The target was a virulence factor domain-containing protein from the Terrabacteria group, or possibly one domain of it: MAQARIMYWKEIPVQVQARDDQGVVSRQLDERFQQGVDAISMLDGSAGSEDYLDAWEWGAFSESDGSAEDSADALAERINSGFPSDFVAKIRDLHRDGRRDPKPGAVDHWIEGG

The starting design was a 74-residue minibinder: SEEEHKKIVREIFEKGLKEYGVNPPGTLKKISDTFYFIFGFTKDLWFDLYVVFDKNSNVKMASFLVYELPPKNQ

Here is the predicted structure of the unmutated complex.
């Protein structure tokens, strides 16, 4: 049994981490996610401010079957393949409409099944 | 180690800055045990670097990015 969690910047996932009785495994998500952080931070005024640095936070652990390696790989693959390719544009539109919720997990429902 | 990771991150960042002929001070943040971020800026430009390490402290990824500071029309 393993537990897995996501490192977010606001609502954007960037890294996954899983742990079991053998240790901790981390997997970086695709480069497009950290590029999205940069793009949104320039849009929402976070760039160059304490808000940019302070917005990195872990989401909650969830339970998973298998090893920490298997869990991290599976979660990373699910996010890498299932998160919308246009997520930056979607967040931009939400922000402009005043409907953005910039917190971990707020847009996880966008993840399509892999 | 964290100290060795920070040294590597700063060295990569300084190398990237040299290609632009600048050397603003970098503000470094450890995001997690394997994930680091450093940024700096001049009057006109923002520079940042994300670095990911593997278990053996080798660089697995380094992403150096340059932007104009916040666009007035956004």
């Amino acid at each position: 049994m393993a537990q897995a969690r996501i490192m977010y910047w606001k609502e954007i996932p960037v890294q996954v981490q899983a742990r079991d009785d053998q240790g901790v495994v981390s997997r970086q998500l695709d480069e497009r996610f950290q590029q999205g952080v940069d793009a949104i931070s320039m849009l929402d005024g976070s760039a160059g401010s304490e808000d940019y640095l302070d917005a990195w936070e872990w989401g909650a652990f969830s339970e998973s079957d298998g090893s920490a390696e298997d869990s991290a790989d599976a979660l990373a693959e699910r996010i890498n393949s299932g998160f919308p390719s246009d997520f930056v544009a979607k967040i931009r539109d939400l922000h402009r409409d005043g409907r953005r919720d910039p917190k971990p997990g707020a847009v996880d429902h966008w993840i399509e099944g892999g | 180690s964290e100290e060795e990771h920070k040294k590597i991150v700063r060295e990569i960042f300084e190398k990237g800055l040299k290609e632009y002929g600048v050397n603003p001070p970098g503000t470094l943040k450890k995001i997690s045990d394997t994930f680091y971020f450093i940024f700096g800026f001049t009057k006109d430009l923002w520079f940042d670097l994300y670095v990911v390490f593997d278990k053996n402290s080798n660089v697995k990824m380094a992403s150096f990015l340059v932007y104009e500071l916040p666009p007035k029309n956004q």

The site on the target combined strand residues (Met7, Val14, Gln15, Gln28, Trp56), helical residues (Gln34, Asp38, Tyr52, Leu53) and a loop around Gly48. The binder faced it with four strands. All structures and binding outcomes described here were predicted computationally, and none was measured. Each mutant was compared with the parent sequence, meaning the best design up to that point.

The first mutant, T34D, altered the loop between the binder's first two strands, where Thr34 hydrogen-bonded to target Gln15. Predicted binding was much stronger, and the mutation was kept. Asp34 made a hydrogen bond to the same partner, and binder Met61 gained contact with target Gln28. Aspartate may have stabilized the turn or accepted the bond more favorably, though the contacts alone hardly explained so large a gain.

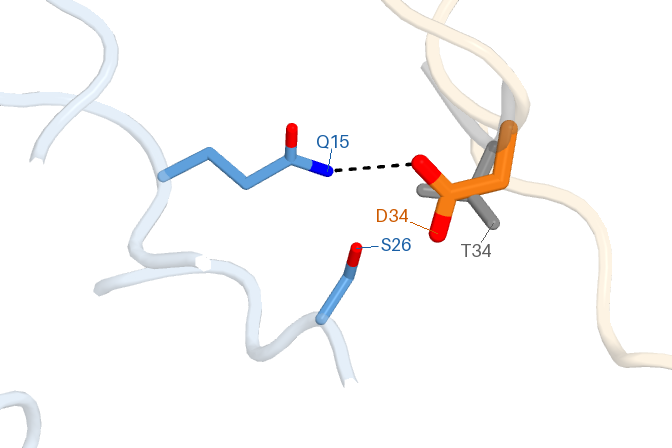
T34D is shown near target Gln15 and Ser26, with the old side chain in gray, the new one in orange and target residues in blue. Only one of the repeated predictions is pictured each time, with dashes for its possible hydrogen bonds; the text goes by what most predictions agree on, which may be fewer bonds.

L65R replaced a leucine on the binder's fourth strand that only grazed target Gln35 and Asp38. The mutant underperformed badly in silico and was dropped. Arg65 formed a salt bridge with target Asp38 and a hydrogen bond to target Tyr52, but binder Phe39, Trp46 and Ser63 lost their respective interactions with target Gly48, Met42 and Gln34. Accommodating the arginine may have shifted the binder at the expense of the wider interface.

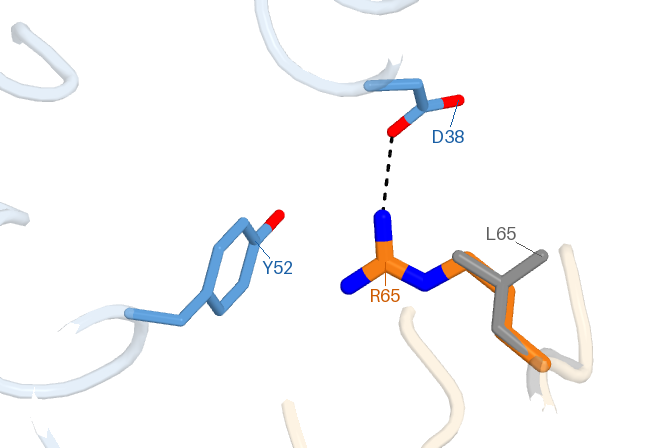
L65R is shown with target Asp38 and Tyr52, with the old binder laid onto the new pose.

F35Y and F37A came together on the second strand. Binder Phe35 had rested against target Val14, Gln15 and Gln28, and binder Phe37 against target Tyr52. Predicted binding was far weaker, so the parent sequence stood. The binder could not be placed reliably, which left no new contacts to read. Burying a hydroxyl or removing a ring could each have been costly, and the pair did not separate them.

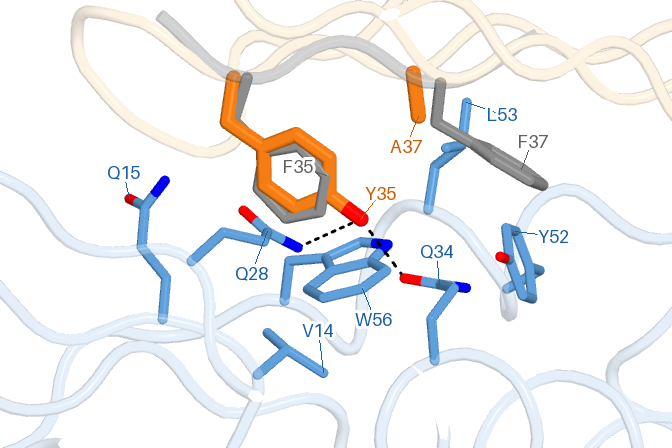
F35Y and F37A are shown with target residues including Val14, Gln15, Gln28 and Tyr52.

F37V put a small branched side chain in place of the binder ring that touched target Tyr52. This mutant outperformed the parent sequence in silico and replaced it. Val37 contacted both Tyr52 and Trp56 of the target. Binder Thr27 and Lys29 gained interactions with target Leu53, and binder Phe41 reached target Gly48, although some packing elsewhere was lost. A compact hydrophobic residue well suited to strands probably let the sheet settle more closely.

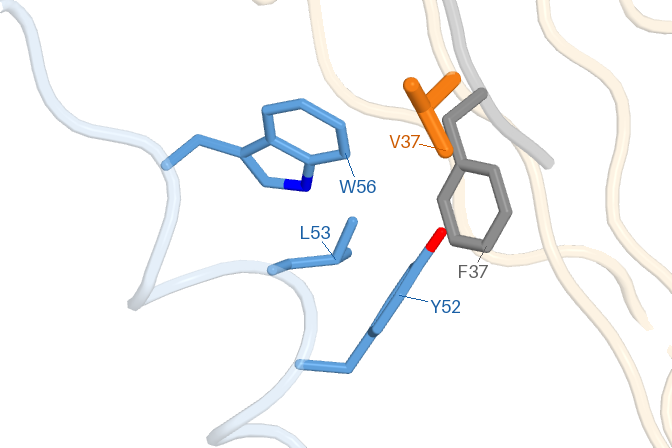
F37V is shown with target Tyr52, Leu53 and Trp56.

F35W enlarged the binder ring that lay among target Val14, Gln15, Gln28 and Trp56. Predicted binding was essentially unchanged, and phenylalanine stayed. Trp35 kept those partners and added target Met7, while binder Val37 lost target Trp56. The gain and loss may have cancelled.

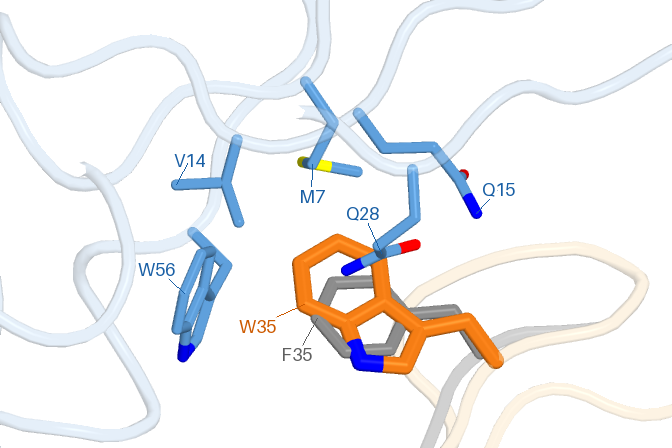
F35W is shown with target Met7, Val14, Gln15, Gln28 and Trp56.

F35T exchanged the same ring, with the same neighbors, for a small polar side chain. The mutant underperformed by a wide margin in silico and was set aside. Thr35 hydrogen-bonded to target Gln15 but reproduced none of the ring's packing, and binder Asp34 lost its own bond to that glutamine. A polar contact was apparently a poor substitute for hydrophobic bulk here.

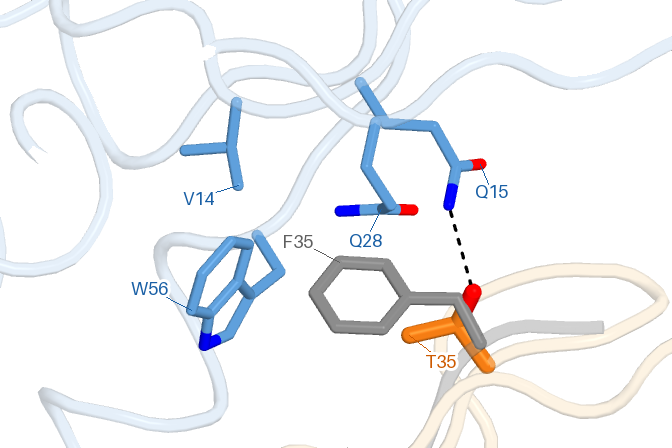
F35T is shown with target Val14, Gln15, Gln28 and Trp56.

The next mutant combined Y50Q and L65R. Binder Tyr50, on the third strand, had contacted target Val14, Gln34 and Trp56, while binder Leu65 now lay against target Gln34 and Gln35. Predicted binding was much weaker, and neither mutation was kept. Gln50 touched and hydrogen-bonded to target Gln34 alone, Arg65 paired with target Asp38, and binder Phe35 lost target Gln28. The new polar contacts seemingly did not repay the lost packing, though neither mutation could be singled out.

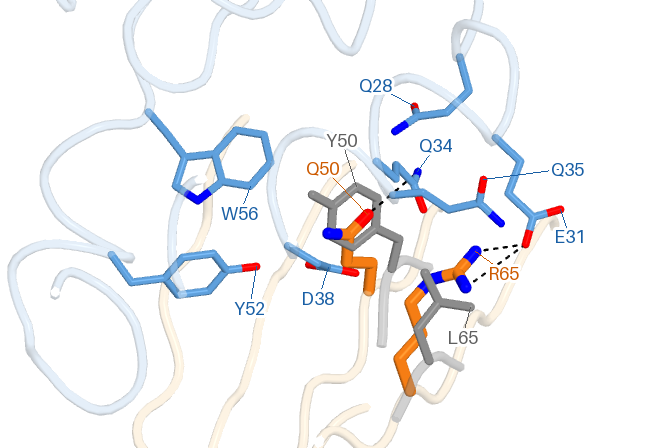
Y50Q and L65R are shown with target residues including Gln34, Gln35, Asp38 and Trp56.

F35W with Y50S changed two binder rings that both touched target Val14 and Trp56. The pair underperformed in silico, leaving the parent sequence in place. Trp35 again reached target Met7, but Ser50 made no consistent contact. Since F35W alone had been neutral, removing the tyrosine was the likelier cause.

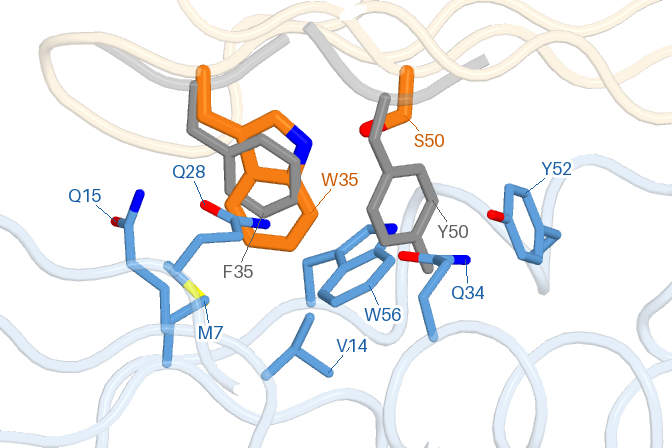
F35W and Y50S are shown with target residues including Met7, Val14, Gln34 and Trp56.

S63R lengthened a fourth-strand binder residue that held target Gln34 through side-chain and backbone hydrogen bonds. The mutant roughly matched the parent sequence in silico and was not adopted. Arg63 kept the backbone bond, lay against target Glu31 and bonded to the backbone of target Leu29. These additions probably just replaced the bond made by the serine hydroxyl.

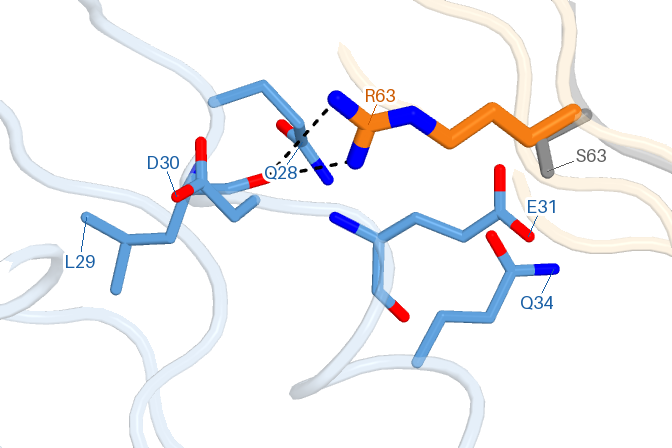
S63R is shown with target residues including Leu29, Glu31 and Gln34.

Y50S on its own removed the binder ring from target Val14, Gln34 and Trp56. Predicted binding was weaker, and the parent sequence was retained. Ser50 only brushed target Gln34, while binder Asp48 gained a hydrogen bond to target Tyr52. Serine likely left a gap for which that bond could not compensate.

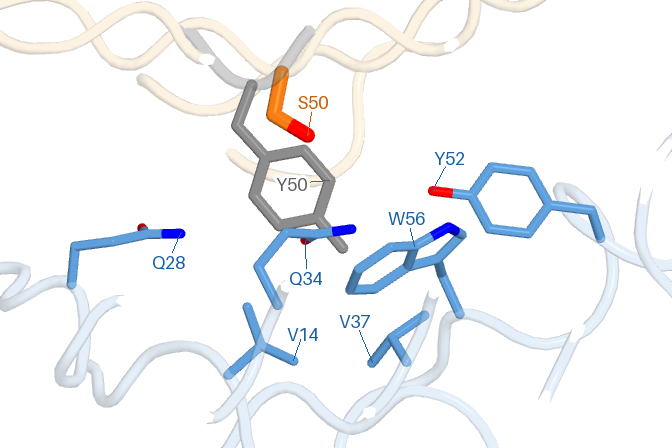
Y50S is shown with target residues including Val14, Gln34, Tyr52 and Trp56.

W46I altered the binder's third strand, where Trp46 spanned target Met42, Ala47, Gly48 and Tyr52. This mutant heavily underperformed in silico and was discarded. Ile46 still reached target Met42 and Ala47, but neither Gly48 nor Tyr52. Hydrophobicity alone seemed insufficient: a broad, flat indole can cover the backbone exposed at a glycine in a way that isoleucine cannot.

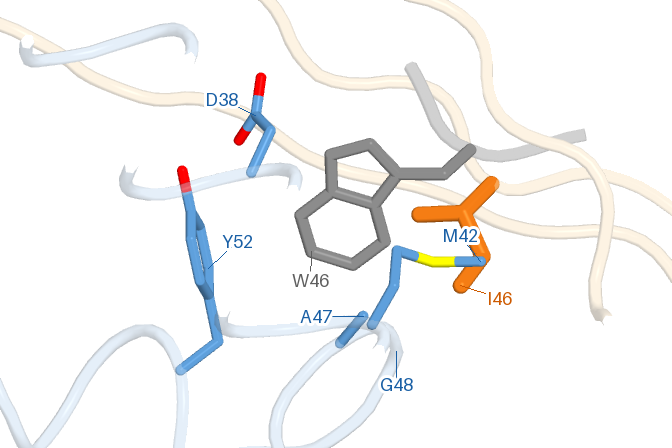
W46I is shown with target Asp38, Met42, Ala47, Gly48 and Tyr52.

T27H was paired with L65R. Binder Thr27, on the first strand, had touched target Leu53, and binder Leu65 had touched target Gln34 and Gln35. Predicted binding was stronger, and both mutations entered the parent sequence. His27 hydrogen-bonded to target Glu50, and Arg65 formed a salt bridge with target Glu31, although binder Val37 lost target Tyr52. The histidine may have supplied the gain, or the arginine may have fitted better with this partner than with target Asp38. Without T27H alone, the credit could not be divided.

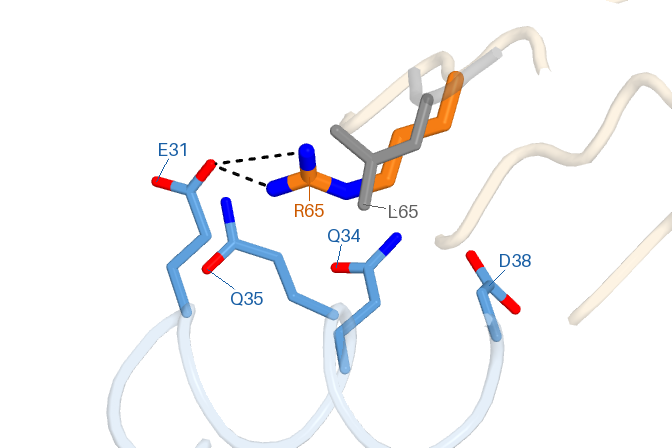
L65R is shown with target Glu31, Gln34, Gln35 and Asp38.

K29Y replaced a first-strand binder lysine that lay along target Leu53 and hydrogen-bonded to its backbone. Predicted binding became far weaker, so lysine stayed. Tyr29 preserved the packing but not the bond. Binder His27 and Asp33 also lost their bonds to target Glu50 and Gln17, respectively. The rigid ring probably could not imitate lysine's flexible reach and disturbed this edge of the sheet.

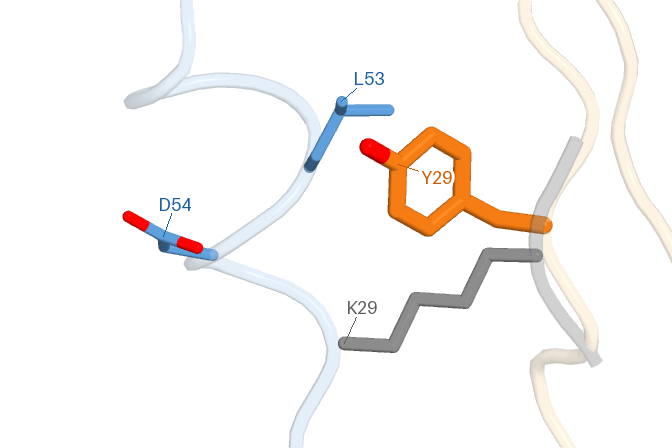
K29Y is shown with target Leu53 and Asp54.

I31K and F35W changed two binder residues flanking target Trp56. Ile31, on the first strand, had also touched target Met7, and Phe35 had touched target Val14, Gln15 and Gln28. The mutant severely underperformed in silico and was rejected. No trustworthy arrangement of the complex emerged. Because F35W had been tolerated earlier, the likelier problem was lysine's charge on a hydrophobic patch.

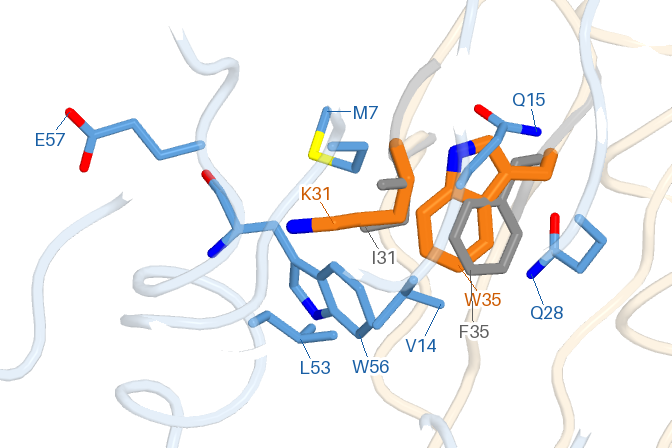
I31K and F35W are shown with target residues including Met7, Val14 and Trp56, with the mutant laid onto the earlier design's pose.

D48V and Y50S changed neighboring side chains on the third strand. Binder Asp48 had sat near the like charge of target Asp38, while binder Tyr50 touched target Gln34 and Trp56 and hydrogen-bonded to target Tyr52. The mutant outperformed the parent sequence in silico, and both mutations were carried forward. Val48 packed against target Tyr52, whereas Ser50 scarcely reached target Gln34. Binder Val37 regained target Tyr52, and binder Arg65 switched its salt bridge from target Glu31 to Asp38. Since Y50S alone had hurt an earlier parent sequence, D48V was the probable source of the gain, replacing charge repulsion with hydrophobic contact.

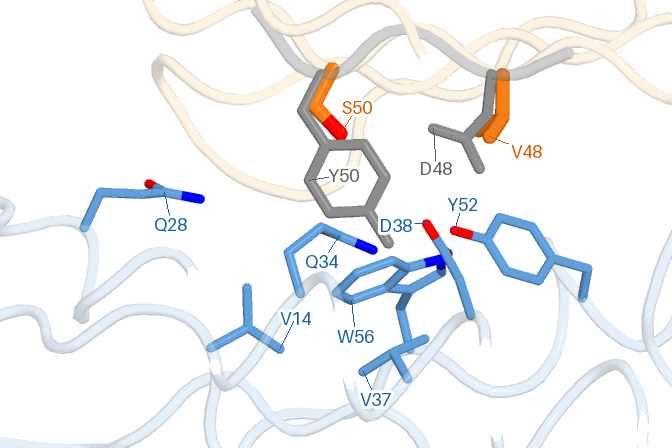
D48V and Y50S are shown with target residues including Gln34, Asp38, Tyr52 and Trp56.

F35L put an aliphatic side chain where the binder's ring met target Val14, Gln15, Gln28 and Trp56. Predicted binding stayed about level, and the parent sequence was kept. Leu35 only skimmed target Gln15 and Gln28, and some packing elsewhere disappeared, so the contacts did not explain the tolerance. Leucine perhaps retained enough hydrophobic bulk where threonine had not.

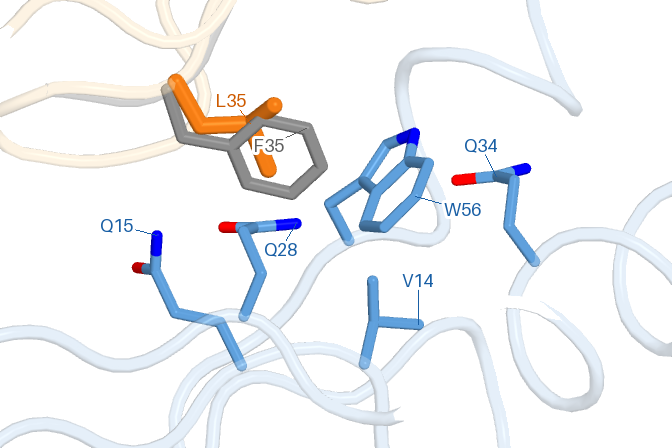
F35L is shown with target Val14, Gln15, Gln28, Gln34 and Trp56.

The best design overall carried T27H, T34D, F37V, D48V, Y50S and L65R, and its sequence was: SEEEHKKIVREIFEKGLKEYGVNPPGHLKKISDDFYVIFGFTKDLWFVLSVVFDKNSNVKMASFRVYELPPKNQ

Its interface was modelled with confidence, and its predicted binding was far stronger than that of the starting design.

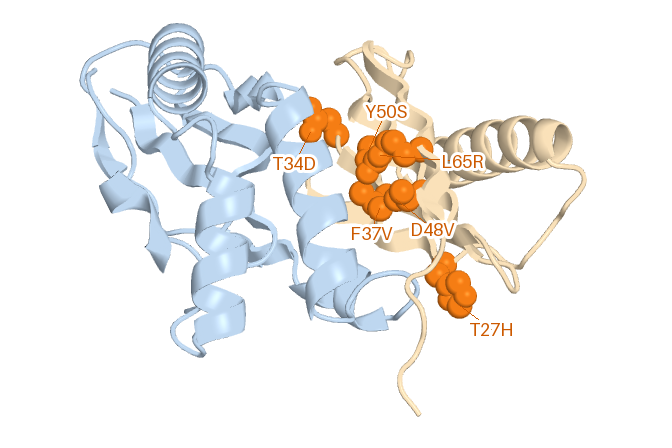
The whole final complex is shown with the target in pale blue, the binder in pale orange and the side chains that differ from the start as orange spheres.

Taken together, the predictions favored a binder sheet with a hydrophobic center shaped to the target. That meant Ile31 against target Met7 and Trp56, a sizeable nonpolar residue at binder position 35 (Phe, Trp or Leu), compact valines at positions 37 and 48 beside target Tyr52, and the broad Trp46 over the target's Gly48 loop. Around this center they favored binder Asp34 at target Gln15 and binder Lys29 at the backbone of target Leu53. Binder His27 and Arg65, facing target acids, were favored only as a pair, and loss of binder Tyr50 only alongside D48V.

The predictions disfavored a small polar residue at binder position 35, a smaller side chain at 46 and tyrosine at 29. Less directly, they also argued against a charge at 31 and an acid at 48 facing target Asp38. A new hydrogen bond or salt bridge did not ensure stronger predicted binding when it came at the cost of the surrounding packing.